Scientist: The target is the PTS EIIB type-2 domain-containing protein from a Chloroflexota bacterium.

Target sequence: MVTKRADEVKLVVFVCEAGMGSSLIGANQLKKRIKDAKLDVRVIHSPVNEIPAETDIVVAHEGLAARARKVAPSAVVLTFRNFMNNTASDQLLRSLIAGEQISADGQSS

Starting minibinder: SMMLRAAIRRNMRKIRRGQREVDALGPTRQARAIRRAVRNIEGRARAALADPNASDESLRDFVIFQMQFLPVLENYAEERRAELRAAGRLPS

Folding the sequences together gives this model.
Amino acid sequence: MVTKRADEVKLVVFVCEAGMGSSLIGANQLKKRIKDAKLDVRVIHSPVNEIPAETDIVVAHEGLAARARKVAPSAVVLTFRNFMNNTASDQLLRSLIAGEQISADGQSS
Amino acid sequence: SMMLRAAIRRNMRKIRRGQREVDALGPTRQARAIRRAVRNIEGRARAALADPNASDESLRDFVIFQMQFLPVLENYAEERRAELRAAGRLPS
Repeated sequence: MVTKRADEVKLVVFVCEAGMGSSLIGANQLKKRIKDAKLDVRVIHSPVNEIPAETDIVVAHEGLAARARKVAPSAVVLTFRNFMNNTASDQLLRSLIAGEQISADGQSS
Repeated sequence: SMMLRAAIRRNMRKIRRGQREVDALGPTRQARAIRRAVRNIEGRARAALADPNASDESLRDFVIFQMQFLPVLENYAEERRAELRAAGRLPS
């Protein structure tokens, strides 16, 4: 199970299919929340096949999760089902603010 | 309904205007991603407006989506302008 300490998270990648506006909306919302919380964390948007090697956290719709895990085996992949209720972004933000360890375990329970 | 279709057209004009502002700030990976998304949104708008059987629910959902997308354009442009000013590459 891949895990990351909150203090080692520097790059979060919001993953999309090419041309998907929903992922851009989600990434923009997460970026603003991170900035408002004064966290020193970069958020970028990327097609699944272009996830940078240095990525610490991937936020992805569950339909992209398997591909994201293949491309970024060293990243924690957090998933959501609904762009209007993005549980992965909420979980990530809570963990970063609290200084807690981040893993996909919280999503499976 | 006629009101929802008018809203789609109005929002598409705003999105195209925002796209032009993004393009004016120079090419970046994010600007290319935005351009691709706008082309996709244009196609979806065209299809929705051409479909006489589109439900009011589906049209309303698309209007909401367009409204949620507008801040993507606005925030990118704001952030990019700040970057360029800090680098001395954009006047005032």

All structures and binding outcomes here are computed predictions, not measurements.

Does N75D in the binder weaken or strengthen binding?

Colleague: It strengthens predicted binding. The binder's N75, on helix 3, hydrogen-bonds to the target's N28 and rests against it. Aspartate keeps the hydrogen bond and adds a salt bridge to target K32. Gaining a complementary charge with almost no difference in size probably explains the benefit. N75D joins the parent sequence.

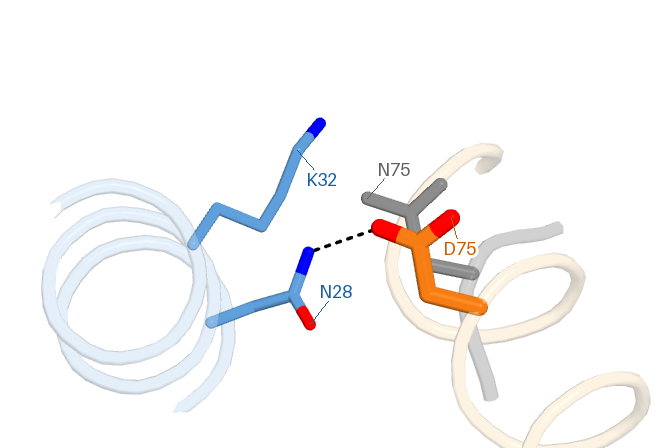
N75D beside target N28 and K32, with the old side chain gray, the new one orange and target residues blue. Throughout, dashed lines are the polar contacts of just the one model drawn; the discussion ignores those that don't recur across predictions.

Scientist: What's the verdict on A37Y+F69L?

Colleague: Unfavourable, with much weaker predicted binding. In the parent sequence, A37 on helix 2 grazes target G19, G21 and L24, while F69 on helix 3 lies against target G21, L24 and I25. The variant has no reliable placement on the target. Tyrosine may crowd a tight spot, and leucine may cover less surface than the ring, but their effects can't be separated.

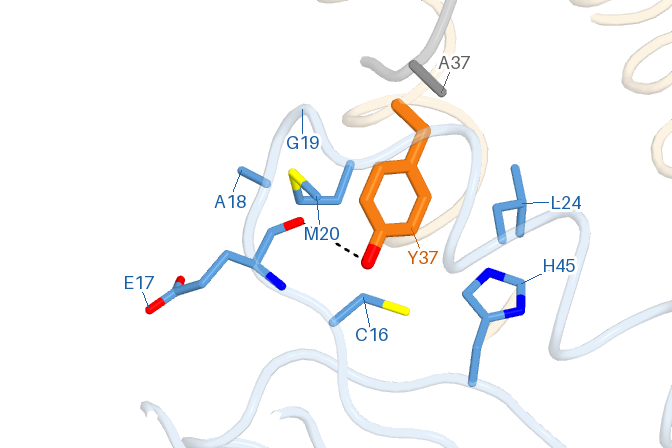
A37Y with target residues including G19, M20, L24 and H45.

Scientist: Assume E57R is introduced. Is binding predicted to drop?

Colleague: No, it's predicted to stay about level. Binder position 57 is on helix 3, and neither glutamate nor arginine makes a lasting contact with the target, which probably explains why reversing the charge matters so little. The parent sequence stays as it is.

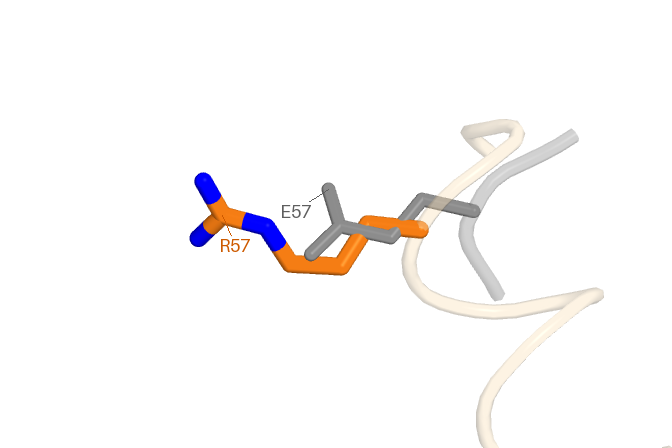
E57R, with no target residue near enough to be drawn.

Scientist: I only have budget for variants that improve binding. Does F65T qualify?

Colleague: It doesn't; predicted binding falls sharply. The binder's F65, on helix 3, sits against target G21 and I25, whereas threonine only brushes I25. Glycine has no side chain, so it leaves a surface that a broad ring can cover. Short, polar threonine probably can't reach across it.

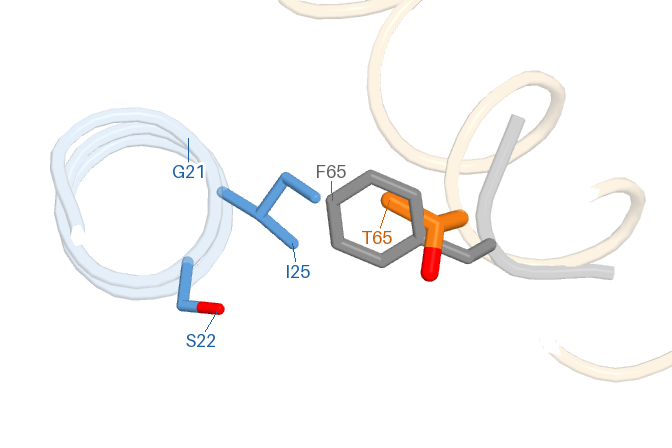
F65T with target G21, S22 and I25.

Scientist: Does A37E+F69T weaken or strengthen binding?

Colleague: It weakens it greatly in the prediction, and no convincing bound arrangement emerges. Threonine removes the binder ring that covers target G21, L24 and I25. Glutamate puts a charge where alanine lightly meets target G19, G21 and L24, none of which can neutralize it. Either change could be costly.

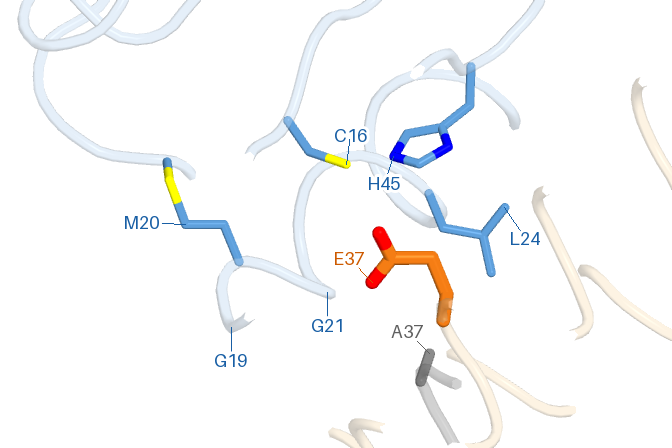
A37E with target residues including G19, M20, G21 and L24.

Scientist: What's the verdict on Q30M+V72L?

Colleague: Unfavourable: modelled binding is weaker. On binder helix 2, Q30 skims target L24 and H45, and methionine settles more firmly against L24. On helix 3, V72 contacts target L24, I25 and N28, but leucine loses I25. The binder's F69 also loses its contact with L24. The pair may disturb the fit around that target leucine, though neither change can be singled out.

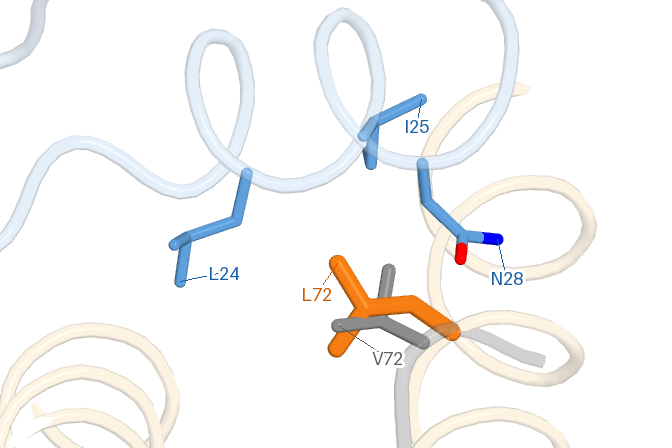
V72L with target L24, I25 and N28.

Scientist: Suppose the binder carries I34V+A37L. Is binding predicted to drop?

Colleague: Yes, it's predicted to drop steeply. Both positions are on helix 2, where I34 just reaches target L24 and A37 lies near target G19, G21 and L24. The variant can't be positioned with confidence, so its contacts are unknown. Leucine may be too bulky so near the target's backbone, although shortening residue 34 could contribute.

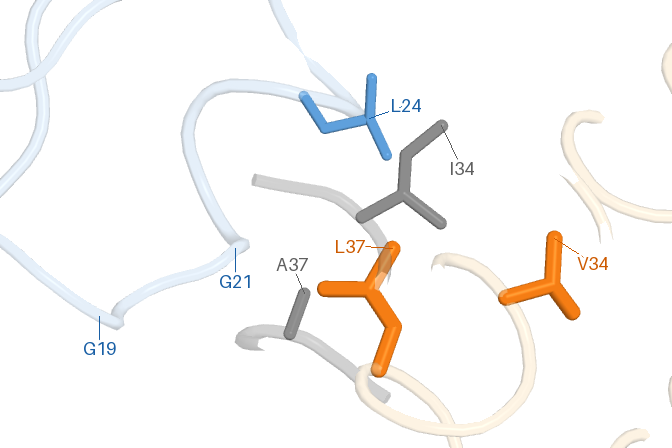
I34V+A37L with target G19, G21 and L24.

Scientist: Does A33S earn a place in my budget?

Colleague: It doesn't; predicted binding is essentially flat. Alanine and serine at this helix 2 position both make only glancing contact with target L24 and H45. The added hydroxyl appears to fit without finding a useful partner, and the change isn't kept.

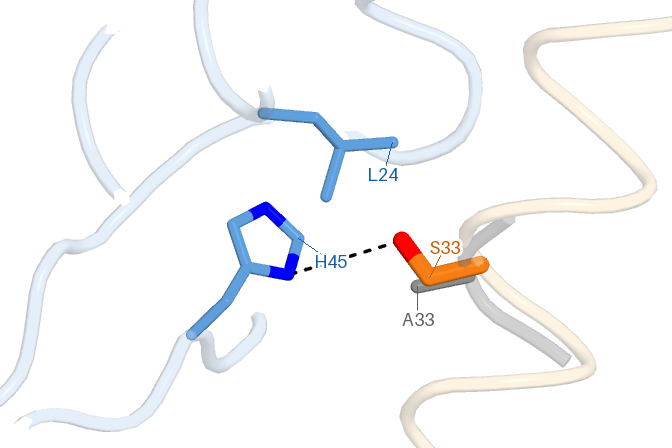
A33S with target L24 and H45.

Scientist: Is binding weaker or stronger with F65E+D75N?

Colleague: Weaker, by prediction. Glutamate gives up the binder ring's packing against target G21 and I25, retaining only a faint contact with I25. Returning binder position 75 to asparagine keeps the hydrogen bond to target N28 but loses the salt bridge to K32. Both losses plausibly matter, though the contacts don't explain why the drop is milder than for F65T alone.

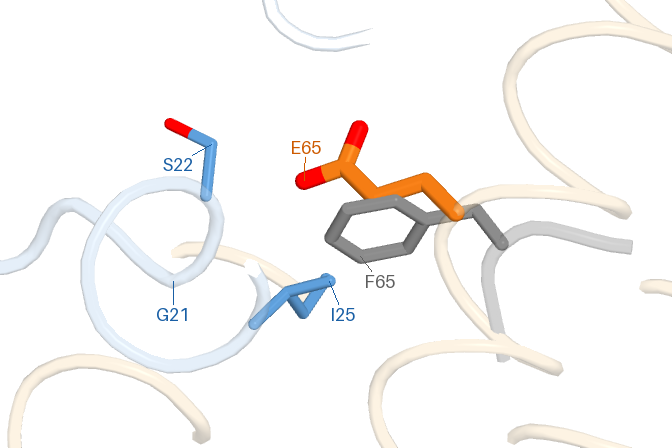
F65E with target G21, S22 and I25.

Scientist: What's the verdict on R36F?

Colleague: Neutral. Computed binding is about unchanged. R36, on binder helix 2, brushes target A18, G19 and P47, and phenylalanine brushes only G19. Elsewhere, the binder's D75 gains some packing against target N28, with no clear net benefit. Position 36 seems too peripheral for the ring to help, so the parent sequence keeps arginine.

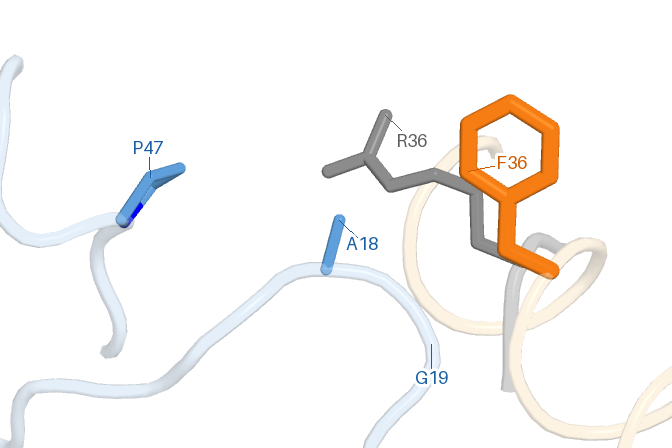
R36F with target A18, G19 and P47.

Scientist: Assume F69L+D75H is introduced. Is binding expected to drop?

Colleague: Yes, it's expected to drop a long way, and the modelled complex becomes uncertain. Leucine replaces the binder's aromatic cover over target G21, L24 and I25. Histidine removes the negative charge that pairs with target K32. Disturbing hydrophobic packing and a salt bridge together may be more than this interface can absorb.

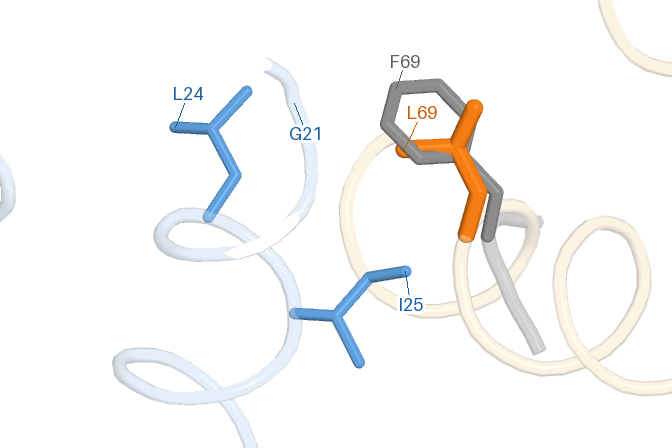
F69L with target G21, L24 and I25.

Scientist: Does A37V+D75L qualify as an improvement?

Colleague: It doesn't; predicted binding goes down. Valine makes fuller contact than the binder's alanine, pressing against target G19, M20, G21 and L24. Leucine at binder position 75 lies against target N28 and K31, but loses the hydrogen bond to N28 and the salt bridge to K32. Those polar losses may outweigh the new packing. Whether valine alone would help remains open.

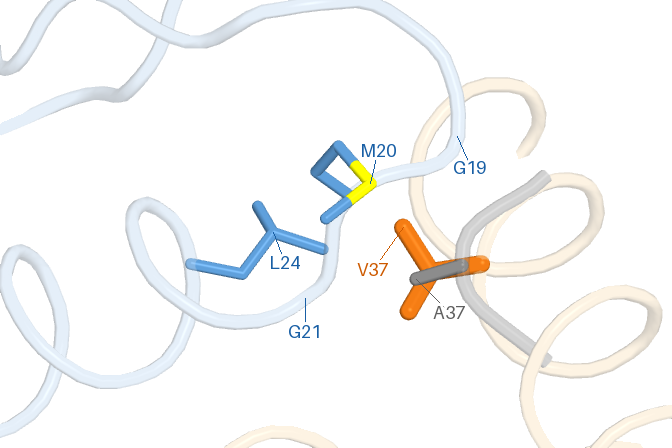
A37V with target G19, M20, G21 and L24.

Scientist: Does P71A+E79F weaken or strengthen binding?

Colleague: It weakens modelled binding. Both positions are on binder helix 3. Residue 71 grazes target N28 as either proline or alanine. E79 forms a salt bridge with target K31, whereas phenylalanine finds no stable contact. The binder's D75 gains packing against N28, apparently too little to compensate. The lost charge pair is the likelier cause, though this variant doesn't isolate it.

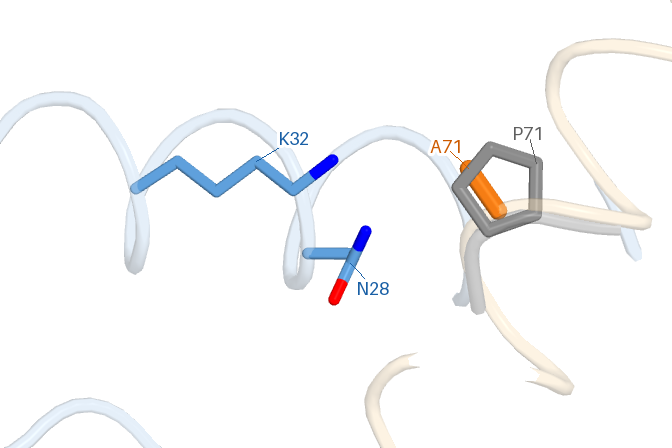
P71A with target N28 and K32.

Scientist: What's the verdict on I34H+P71Q?

Colleague: Favourable: predicted binding improves. Where the binder's I34 only skims target L24, histidine packs against it. Glutamine at 71 keeps a light contact with target N28 and also just reaches K32. The histidine ring may fit the leucine better, and replacing proline may steady helix 3 by restoring a backbone hydrogen-bond donor. Either could contribute, and both join N75D in the parent sequence.

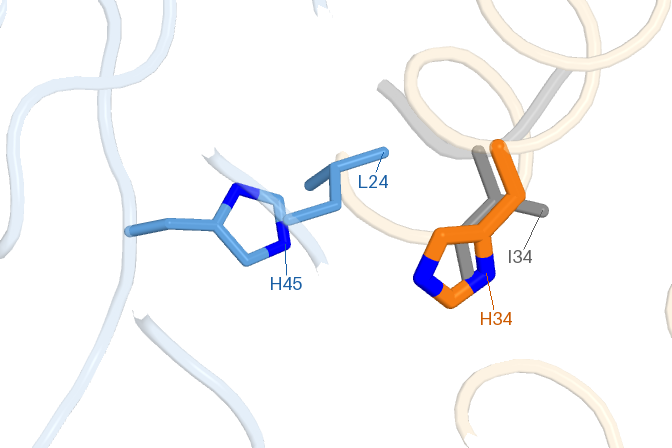
I34H with target L24 and H45.

Scientist: Suppose V72L+D75Y is added. Is binding predicted to drop?

Colleague: Yes, it's predicted to drop heavily, with no dependable bound structure. The binder's V72 nestles among target L24, I25 and N28. Its D75 lies against target N28 and K32, hydrogen-bonding to the first and forming a salt bridge with the second. Larger side chains at both positions may crowd the target helix, and tyrosine also gives up the charge.

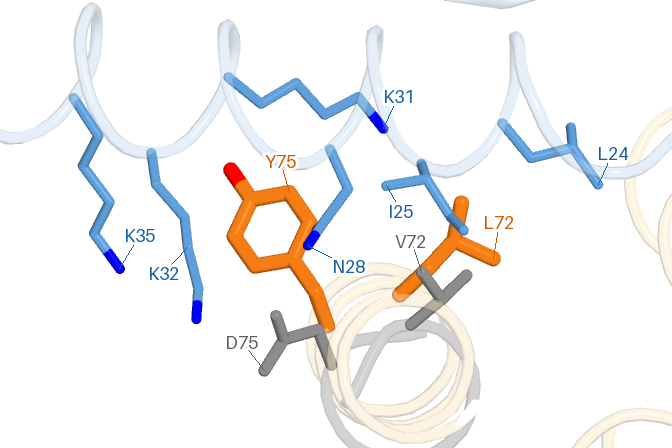
V72L+D75Y with target L24, I25, N28, K31, K32 and K35.

Scientist: If I pay only for better binding, does E79A qualify?

Colleague: It doesn't; computed binding goes far down. Alanine can't form the salt bridge that the binder's E79 makes with target K31, and the binder no longer has a well-defined placement. As a single change, this shows that the prediction depends on the glutamate, probably through that charge pair. The contacts don't explain why P71A+E79F costs less on the earlier parent sequence.

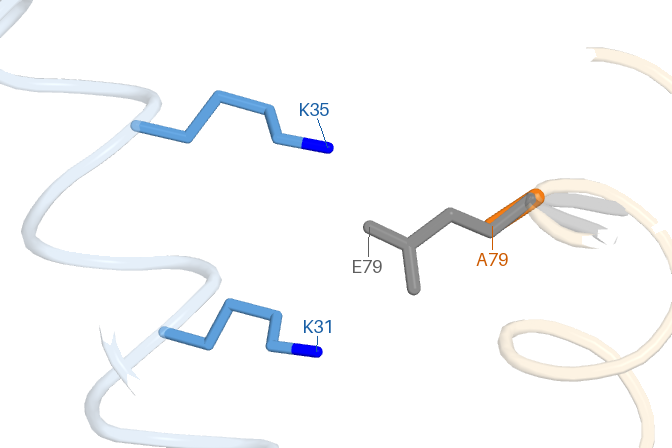
E79A laid onto the parent sequence's pose, with target K31 and K35.

Scientist: Does A33R+V72H weaken or strengthen binding?

Colleague: It's predicted to weaken it severely, leaving no trustworthy arrangement to inspect. The binder's A33 lightly meets target L24 and H45, and although serine is tolerated there, arginine is far longer. Histidine puts a larger, polar ring where V72 fits against target L24, I25 and N28. Crowding at either site is plausible.

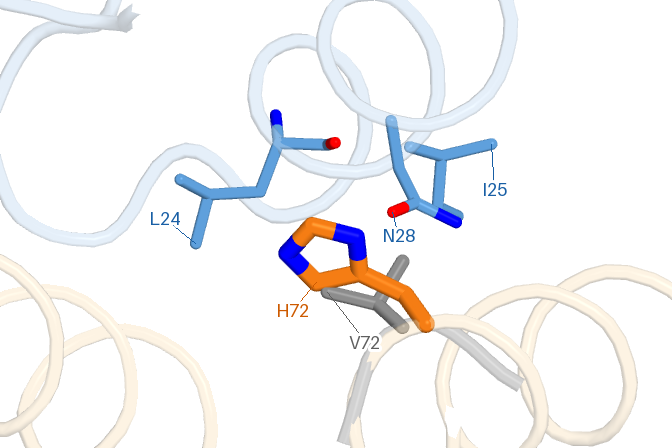
V72H laid onto the parent sequence's pose, with target L24, I25 and N28.

Scientist: What's the verdict on Q30D+E57R?

Colleague: Favourable, with stronger predicted binding. In the current parent sequence, Q30 rests against target H45. Aspartate keeps that contact and adds a hydrogen bond, its carboxylate being a good acceptor for a histidine NH. Binder residue 57 still has no lasting target contact. Since E57R alone is neutral on an earlier parent sequence, Q30D probably supplies the gain. Both changes are carried forward.

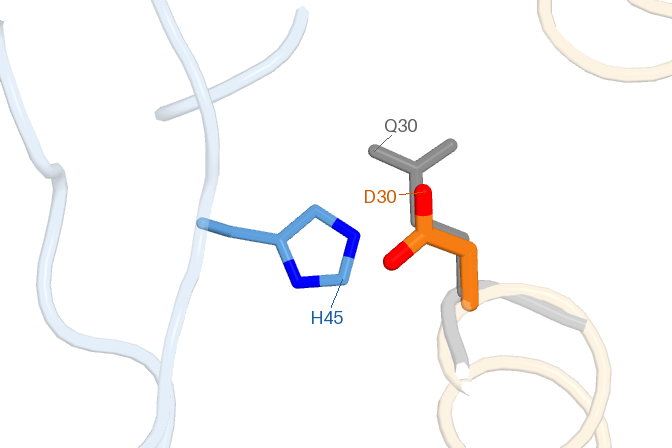
Q30D with target H45.

Scientist: Assume F65A+F69M is introduced. Is binding predicted to drop?

Colleague: Yes, the predicted drop is large, and the binder's position becomes uncertain. Its F65 covers target G21, S22 and I25, while F69 covers target G21, L24 and I25. Alanine has little reach, and methionine, though hydrophobic, is flexible and lacks a flat face. Removing both rings probably undoes the central packing, so the parent sequence stands.

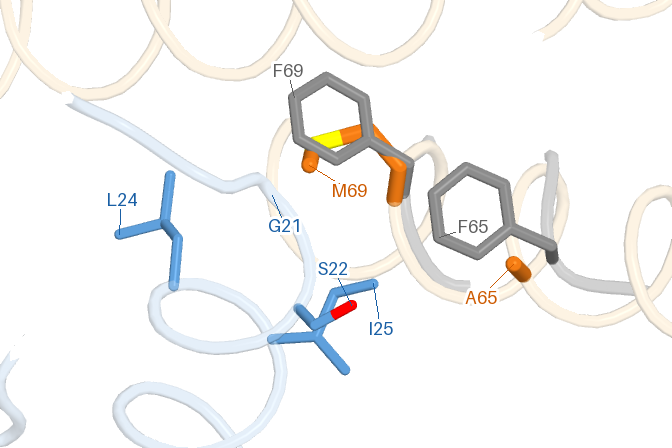
F65A+F69M with target G21, S22, L24 and I25.

Scientist: Which design comes out best overall?

Colleague: The one carrying Q30D+I34H+E57R+P71Q+N75D. Its predicted binding is far better than the starting design's, and its interface is modelled with confidence.

Final sequence: SMMLRAAIRRNMRKIRRGQREVDALGPTRDARAHRRAVRNIEGRARAALADPNASDRSLRDFVIFQMQFLQVLEDYAEERRAELRAAGRLPS

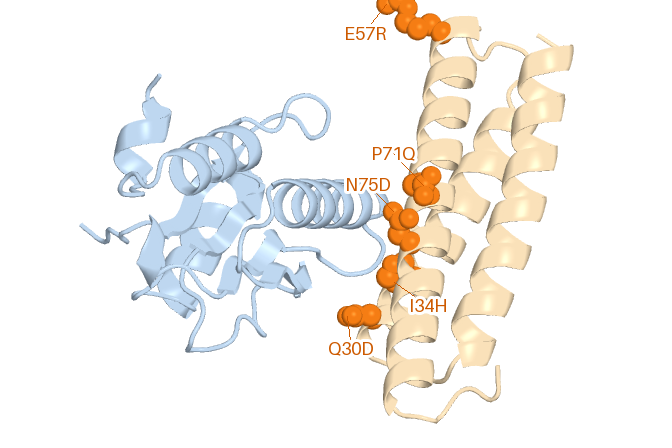
The whole final complex, with the target pale blue, the binder pale orange and side chains that differ from the start as orange spheres.

Scientist: What does this target want from a binder?

Colleague: The predictions favour a hydrophobic centre with matched polar contacts around it. On binder helix 3, aromatic F65 and F69 and compact V72 cover the target's G21, L24 and I25, with Q68 also against I25. The evidence is most direct for F65, since 69 and 72 vary only alongside other positions. Further along, acidic side chains are favoured: binder D75 pairs with target N28 and K32, and binder E79 with target K31.

On helix 2, the favoured design has D30 hydrogen-bonding to target H45, H34 against target L24 and a small A37 against target G19. The benefit of H34 can't be separated from that of Q71. The binder's R29 bonds to the backbone of target H45 and forms a salt bridge with E50, though no variant tests it.

The predictions argue against removing the central rings or the charges at binder positions 75 and 79. More tentatively, they disfavour large side chains at 33, 37 and 72. Positions 36 and 57 tolerate the changes tried, but show no predicted gain on their own.